Engineer: The target is a response regulatory domain-containing protein from Hyphomicrobiales: MNIQSILVVDDDENDQFICEYTIRKYDPSIRILKAFDGSEALDILHRETPDAIILDINMPVMNGFEFLDRYAEEFEVHAPVVAMLTSSHLGKDRERAMQYSFVKSYFEKPLQADHLRIMAELLDE

The starting design is a 65-residue minibinder: MTRMEKIEFRMNNVSDKELLALTKKYSKELMEEIIRDTPDMFGGDKMAELYAKFFRIILEKKKAQ

Here is the predicted structure of the unmutated complex.
Amino acid sequence: MNIQSILVVDDDENDQFICEYTIRKYDPSIRILKAFDGSEALDILHRETPDAIILDINMPVMNGFEFLDRYAEEFEVHAPVVAMLTSSHLGKDRERAMQYSFVKSYFEKPLQADHLRIMAELLDE
Amino acid sequence: MTRMEKIEFRMNNVSDKELLALTKKYSKELMEEIIRDTPDMFGGDKMAELYAKFFRIILEKKKAQ
Repeated sequence: MNIQSILVVDDDENDQFICEYTIRKYDPSIRILKAFDGSEALDILHRETPDAIILDINMPVMNGFEFLDRYAEEFEVHAPVVAMLTSSHLGKDRERAMQYSFVKSYFEKPLQADHLRIMAELLDE
Repeated sequence: MTRMEKIEFRMNNVSDKELLALTKKYSKELMEEIIRDTPDMFGGDKMAELYAKFFRIILEKKKAQ
């Protein structure tokens, strides 16, 4: 099953561009939505639901966990695949992220084609 | 200040500390691939051109060390 749209949530301009580059290289037909903090991400999600969300934890204003809490509490329908993409491998962060039912995977930066392949497989489930 | 102006300022003012952090975070091979492929994949996108230019400056500064 093909991913048709991905929302990338990350405050870092370089990480956002690397994600965009990697997604386009993987499948140029995927529509890419961008949010540079958790609040902007929530605004987008109120208008549409992507097939997948790629979410960084460490963001100013509203970090990734604050976003996950709000997304869980305020939305009845969630993207079928939310993948964490982070620079850190703290076991507590992985355990916490995976407690949200819509969080399906936890990846280390930078985004790679294998990560997208895994997300596409999860979307089929 | 616009996003483009902010990125241009960063490019001209990269500290040694920032250089180390970026080169630790992004492999040389990844940055080289992006620099090479961006014109074909993102042709005409000024933001993409700036990001690729930023990575080029990072690699050039690292090489000079």

Where does it sit?

Analyst: Against a helical stretch of the target from Glu13 to Lys25, with loop residues such as Asp12 and Pro110 alongside. Target Phe17, Ile18 and Tyr21 offer hydrophobic surface, flanked by acidic Asp12, Glu13 and Asp15 and by basic Arg24 and Lys25. All structures and binding outcomes here are computed, not measured. Each step mutates the template, meaning the best design so far, and is compared with it.

Engineer: Does p.Lys46Pro improve recognition of the target?

Analyst: No, predicted recognition is about the same, so the template stays. Neither lysine nor proline at this spot in binder helix 4 makes lasting contact with the target.

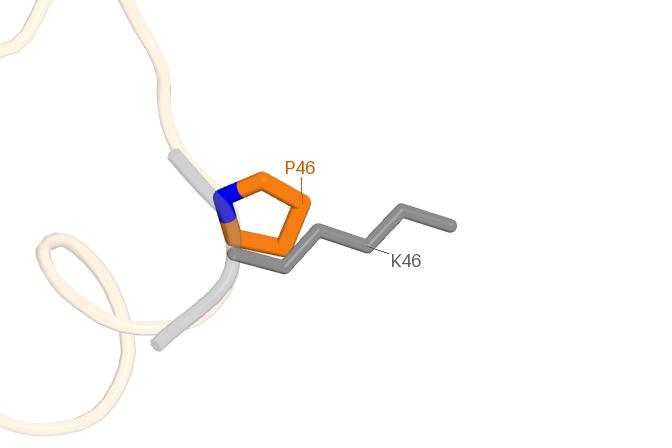
The p.Lys46Pro site, with no target residue near enough to draw; close-ups show old side chains in gray, new ones in orange and target residues in blue. In every panel, a dashed line is a polar contact in that particular model; the discussion ignores those that don't recur across predictions.

Engineer: Would you keep p.Asp37Ile or drop it?

Analyst: Keep it as the new template; predicted binding improves. In helix 3, Asp37 hydrogen-bonds to and rests against target Tyr21, whereas isoleucine only grazes target Tyr21 and Lys25. Binder Thr38 picks up a hydrogen bond to Tyr21, and binder Arg10 one to target Asn14. Any benefit may lie in this rearrangement, though other contacts with Tyr21 are lost.

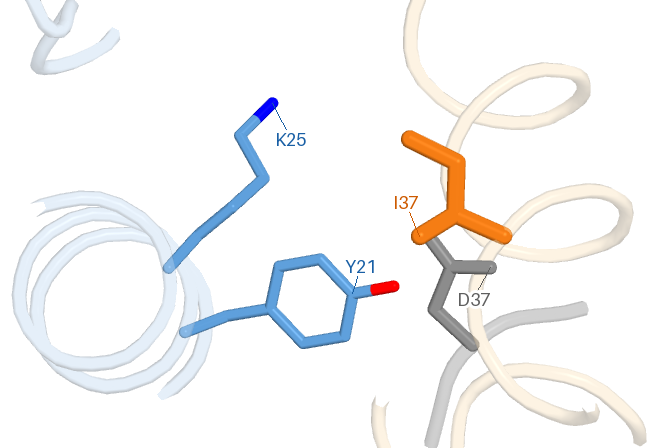
The p.Asp37Ile mutation with target Tyr21 and Lys25.

Engineer: With p.Tyr51His, does the binder become less sticky?

Analyst: Yes, it is predicted to, and the template stays. In helix 4, both rings lie against target Phe17 and hydrogen-bond to target Asn14, but the shorter histidine misses tyrosine's bond to the backbone of target Glu13. The new bonds from binder Arg10 and Thr38 also vanish, which may contribute in this template.

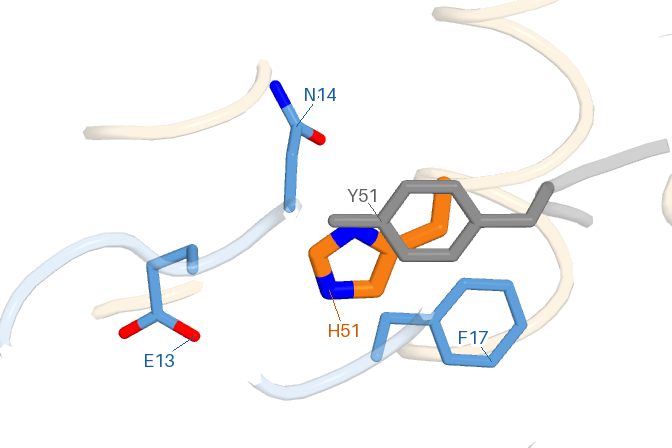
The p.Tyr51His mutation with target Glu13, Asn14 and Phe17.

Engineer: Does p.Lys17Glu/p.Ile37Asp give better recognition?

Analyst: Yes, predicted recognition improves, and this becomes the template. The restored Asp37 regains its hydrogen bond and packing with target Tyr21. Only Glu17, in binder helix 2, now differs from the start, which points to it as the source of the gain. Neither it nor the old lysine steadily touches the target, so direct contacts don't explain why.

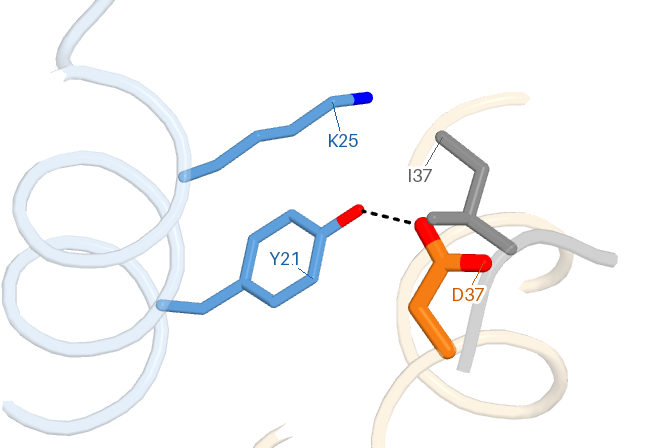
The p.Ile37Asp mutation with target Tyr21 and Lys25.

Engineer: Is p.Glu33Tyr one to keep or drop?

Analyst: Drop it; predicted binding suffers badly. Glu33, in helix 3, forms a salt bridge with target Lys25 and hydrogen-bonds to target Tyr21. A bulky, neutral tyrosine cannot supply that charge pairing, a plausible cause, but the variant has no reliable placement on the target to examine.

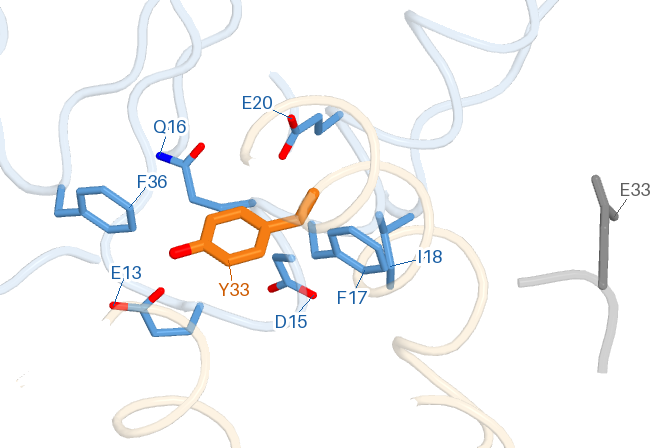
The p.Glu33Tyr variant overlaid on the earlier pose, with target residues including Phe17, Ile18 and Glu20.

Engineer: Does p.Tyr26Trp make the binder less sticky?

Analyst: Yes, far less in the prediction, so it is dropped. From a binder loop, Tyr26 nestles against target Asn14 and Ile18 and hydrogen-bonds to Asp15. Tryptophan touches target Asp15, Ile18 and Pro110 but loses that bond, and binder Arg3 loses its salt bridge to target Glu13. The spot seems to suit tyrosine's size and hydroxyl.

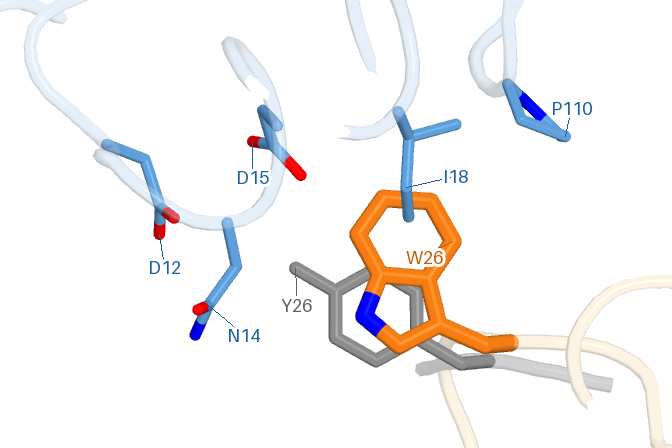
The p.Tyr26Trp mutation with target Asp12, Asn14, Asp15, Ile18 and Pro110.

Engineer: Is recognition better with p.Glu33Leu/p.Phe42Lys?

Analyst: No, it is predicted to be much worse, with no dependable pose, and the template stays. Leucine removes the charge facing target Lys25. Lysine replaces a helix 3 ring that lies across target Phe17, Glu20, Tyr21 and Arg24, and could bring positive charge near that arginine. Either change might be responsible.

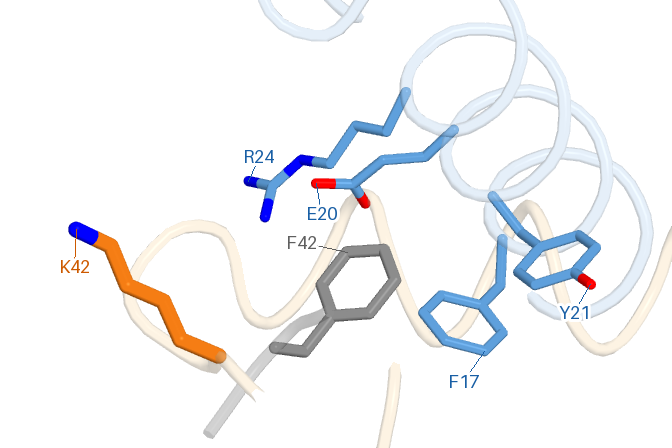
The p.Phe42Lys mutation overlaid on the earlier pose, with target Phe17, Glu20, Tyr21 and Arg24.

Engineer: Would you keep p.Arg3Ser/p.Lys25Glu?

Analyst: Drop it; predicted binding falls sharply. Arg3, in helix 1, pairs with target Glu13 and leans on target Phe36, while serine hardly reaches Glu13. Binder Lys25, in helix 2, pairs with target Asp12 and Asp15, while glutamate puts negative charge beside Asp15. Both changes look ill suited to this acidic patch, and their effects can't be separated.

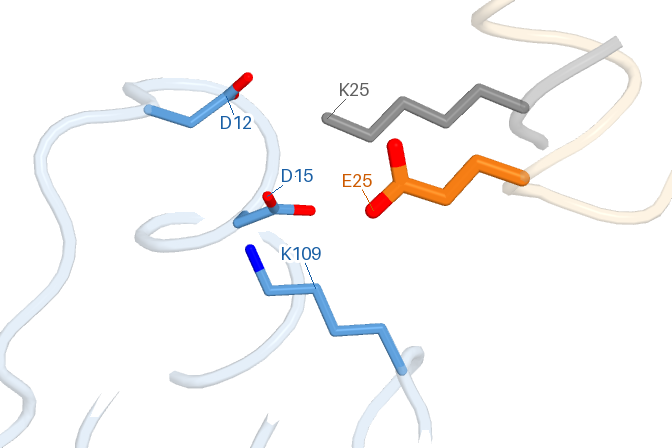
The p.Lys25Glu mutation with target Asp12, Asp15 and Lys109.

Engineer: Is the binder less sticky with p.Phe54Asn?

Analyst: No, it is predicted to be about as sticky, and the template stays. In helix 4, Phe54 rests on target Asn14, and asparagine hydrogen-bonds to it instead. That polar partner seems to accept either.

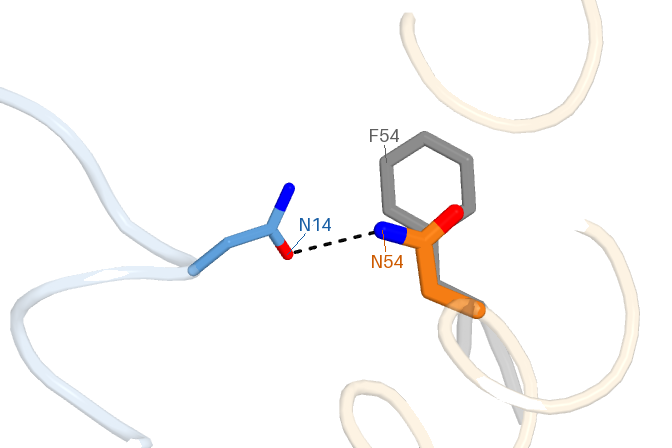
The p.Phe54Asn mutation with target Asn14.

Engineer: Does p.Phe54Met improve recognition?

Analyst: No, predicted recognition is essentially unaffected, so the template holds. Methionine only brushes target Asn14, suggesting that position 54 contributes little. In both variants here, binder Glu33 also lets go of target Tyr21 at no evident cost.

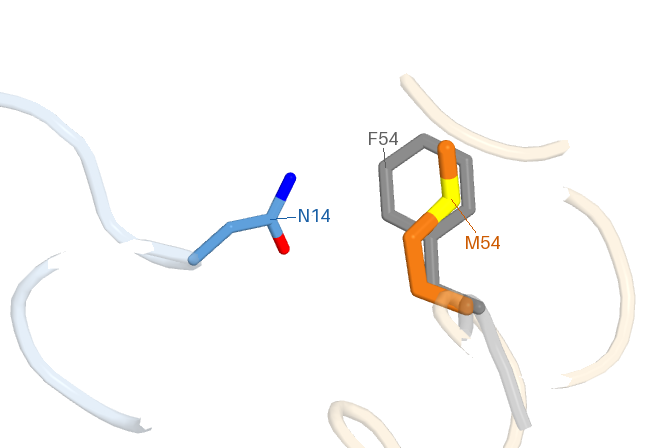
The p.Phe54Met mutation with target Asn14.

Engineer: Keep or drop p.Ile7Tyr/p.Tyr51His?

Analyst: Keep it; predicted binding improves, making this the template. In helix 1, Ile7 touches only target Glu13, while tyrosine also covers Asn14 and hydrogen-bonds to it. His51 stays against target Glu13 and Phe17 but lacks the old hydrogen bond to Glu13. Binder Arg10 takes over from binder Lys25 in pairing with target Asp12. Since His51 alone fares worse in an earlier template, Tyr7 is a plausible contributor, but it is never tested alone.

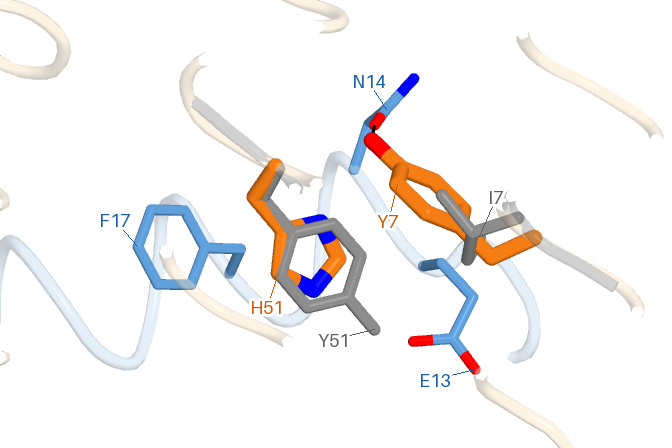
The p.Ile7Tyr/p.Tyr51His mutations with target Glu13, Asn14 and Phe17.

Engineer: Does p.His51Glu cost any stickiness?

Analyst: No, the prediction is about level, and His51 stays. Glutamate still touches target Phe17, though it sits near the like charge of target Glu13. Target Asp12 switches back from binder Arg10 to binder Lys25. With Tyr7 present, position 51 apparently needs no ring.

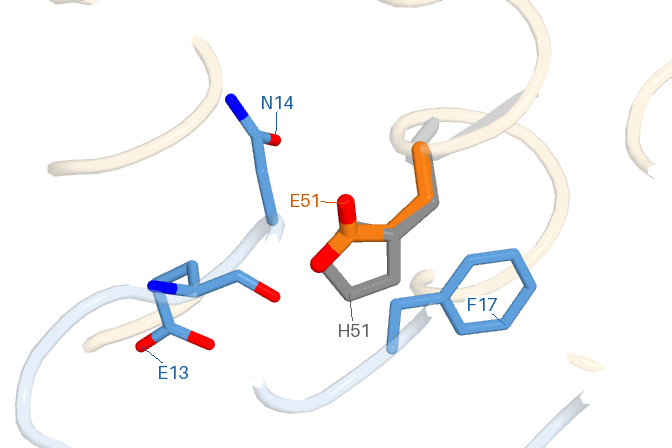
The p.His51Glu mutation with target Glu13, Asn14 and Phe17.

Engineer: Does p.Leu22Arg/p.Tyr26Lys enhance recognition?

Analyst: No, predicted recognition is far worse, with no trustworthy docking, and the pair is dropped. Leu22, in helix 2, only skims target Asn14, whereas Tyr26 covers target Ile18 and bonds to Asp15. Losing that tyrosine again could explain it, but the new arginine may also disturb the binder.

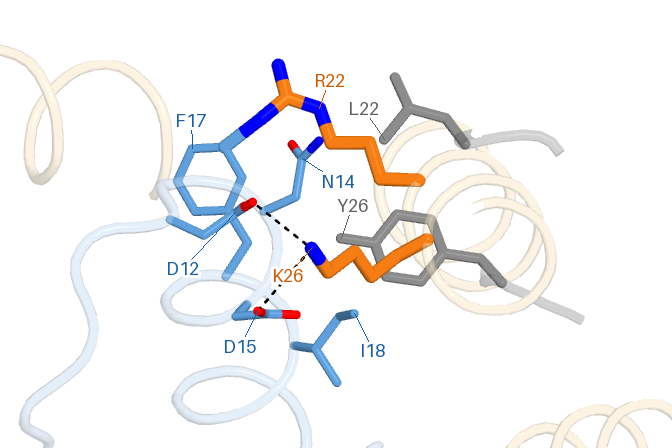
The p.Leu22Arg/p.Tyr26Lys variant with target Asp12, Asn14, Asp15, Phe17 and Ile18.

Engineer: Would you keep or drop p.Phe42Ile/p.Phe55Ile?

Analyst: Drop it; predicted binding suffers heavily. Ile42 retains only target Phe17, giving up Glu20, Tyr21 and Arg24. In helix 4, Phe55 lies against target Asn14 and Ile18, but Ile55 has no lasting contact. Binder Leu30 also leaves target Ile18. The smaller, branched side chains probably leave the hydrophobic surface poorly covered, though neither is tested separately.

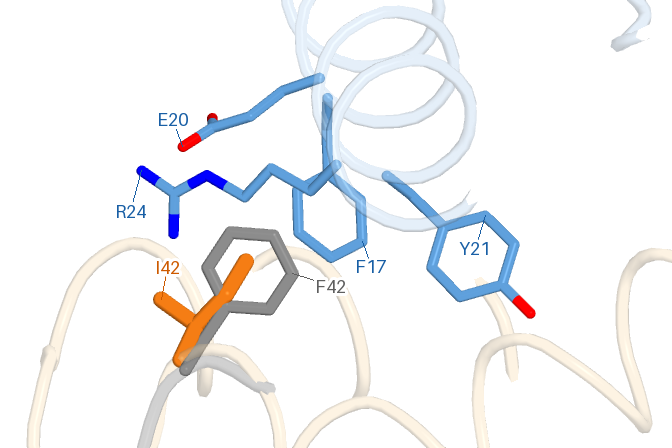
The p.Phe42Ile mutation with target Phe17, Glu20, Tyr21 and Arg24.

Engineer: With p.Tyr7Leu/p.Asp40Lys, is the binder less sticky?

Analyst: Yes, predicted binding weakens, so the template stays. Leucine loses tyrosine's packing on target Glu13 and its hydrogen bond to target Asn14, which it now only grazes. Position 40, in helix 3, has no stable contact either way. That suggests losing Tyr7 matters, although the charge reversal could too.

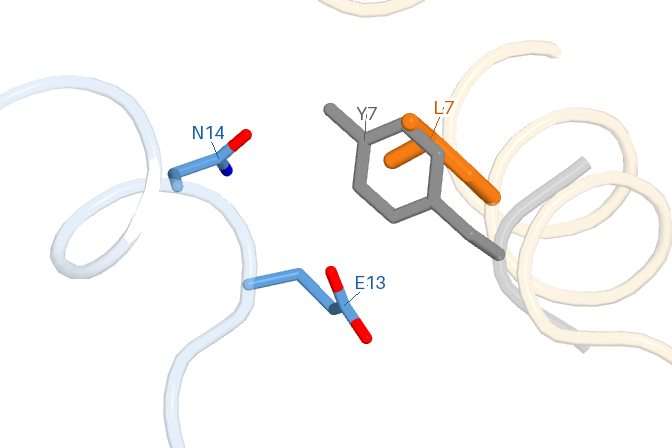
The p.Tyr7Leu mutation with target Glu13 and Asn14.

Engineer: Does p.His51Pro bring improved recognition?

Analyst: No, predicted recognition worsens greatly, and it is dropped. Proline keeps contact with target Phe17 but not Glu13, and binder Arg3 and Arg10 lose their salt bridges. Since glutamate is tolerated here, proline's distortion of helix 4 is a likelier cause than loss of the histidine.

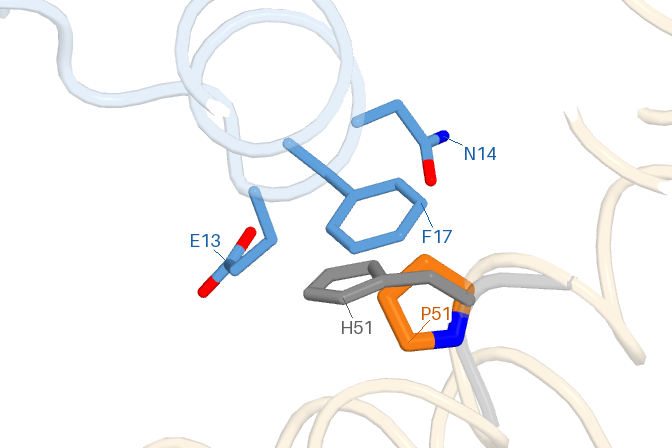
The p.His51Pro mutation with target Glu13, Asn14 and Phe17.

Engineer: Is p.Arg10Asp/p.Phe55Leu worth keeping?

Analyst: Either way; predicted binding hardly shifts, so the template stays. In helix 1, Asp10 gives up arginine's salt bridge to target Asp12, but binder Lys25 steps in. Leu55 moves from target Asn14 and Ile18 to Phe17. These substitute contacts may compensate.

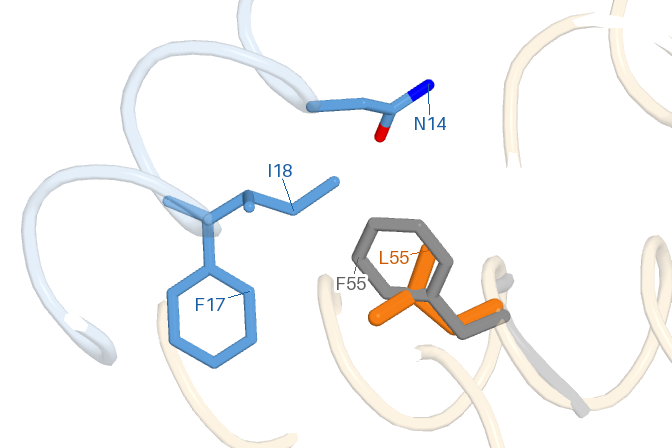
The p.Phe55Leu mutation with target Asn14, Phe17 and Ile18.

Engineer: Does p.Lys25Ser/p.Met47Ser reduce stickiness?

Analyst: No, it is predicted to be much the same, and the template holds. Binder Lys25 pairs with target Asp15 but also sits near target Lys109, so serine removes an attraction and a repulsion that may roughly cancel. Met47, in helix 4, only brushes target Glu13, leaving little for serine to lose.

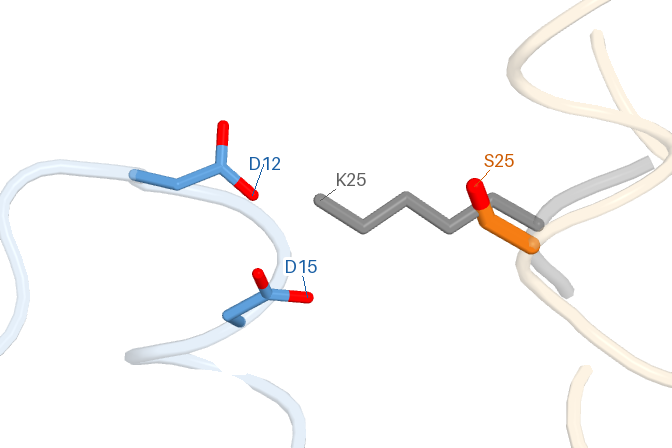
The p.Lys25Ser mutation with target Asp12 and Asp15.

Engineer: Does p.Lys25Tyr improve recognition?

Analyst: No, predicted recognition is about unchanged, and the template stays. Tyrosine replaces the salt bridge to target Asp15 with a hydrogen bond. Positive charge therefore seems optional at binder position 25.

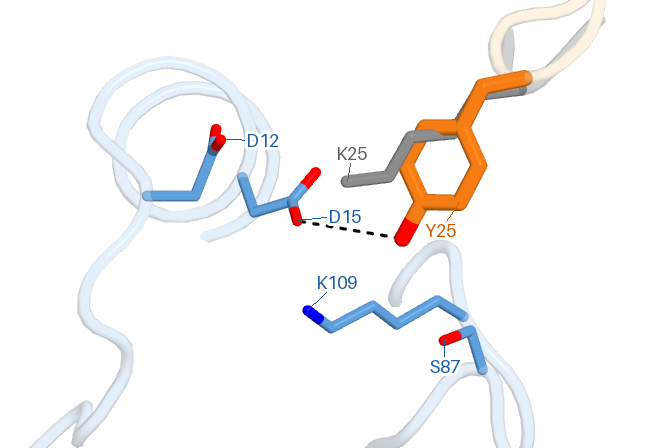
The p.Lys25Tyr mutation with target Asp12, Asp15, Ser87 and Lys109.

Engineer: Which design comes out best overall?

Analyst: The template carrying p.Ile7Tyr/p.Lys17Glu/p.Tyr51His, which is predicted to bind far better than the start, with a confidently modelled interface: MTRMEKYEFRMNNVSDEELLALTKKYSKELMEEIIRDTPDMFGGDKMAELHAKFFRIILEKKKAQ

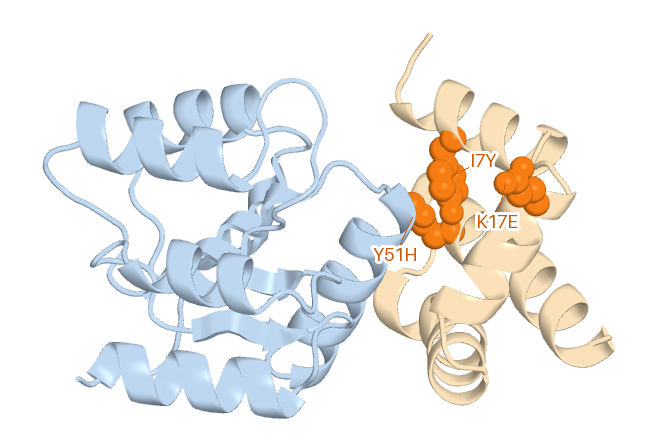
The final complex, with the target pale blue, the binder pale orange and side chains that differ from the start as orange spheres.

Engineer: What does this target want from a binder?

Analyst: The predictions favor broad hydrophobic cover of target Phe17, Ile18 and Tyr21, supplied by binder Leu30, Ile34, Met41, Phe42, Ala48 and Phe55. Among those mutated, a large ring appears useful at 42, while 55 can accept leucine. They favor tyrosines at binder positions 7 and 26, which combine packing with hydrogen bonds to target Asn14 and Asp15 respectively. They also favor matched charges at the edges, with binder Arg3 facing target Glu13 and binder Glu33 facing target Lys25. Much of this evidence comes from paired mutations, so individual roles remain inferences.

Binder Glu17 is favored for reasons the contacts don't reveal, and positions 10, 46, 47 and 54 look permissive. Position 25 accepts neutral residues, and 51 accepts histidine or glutamate alongside Tyr7. The predictions argue against tryptophan at 26, losing the acid at 33, shrinking 42 and 55 together, proline at 51, and stripping positive charge from 3 while placing an acid at 25.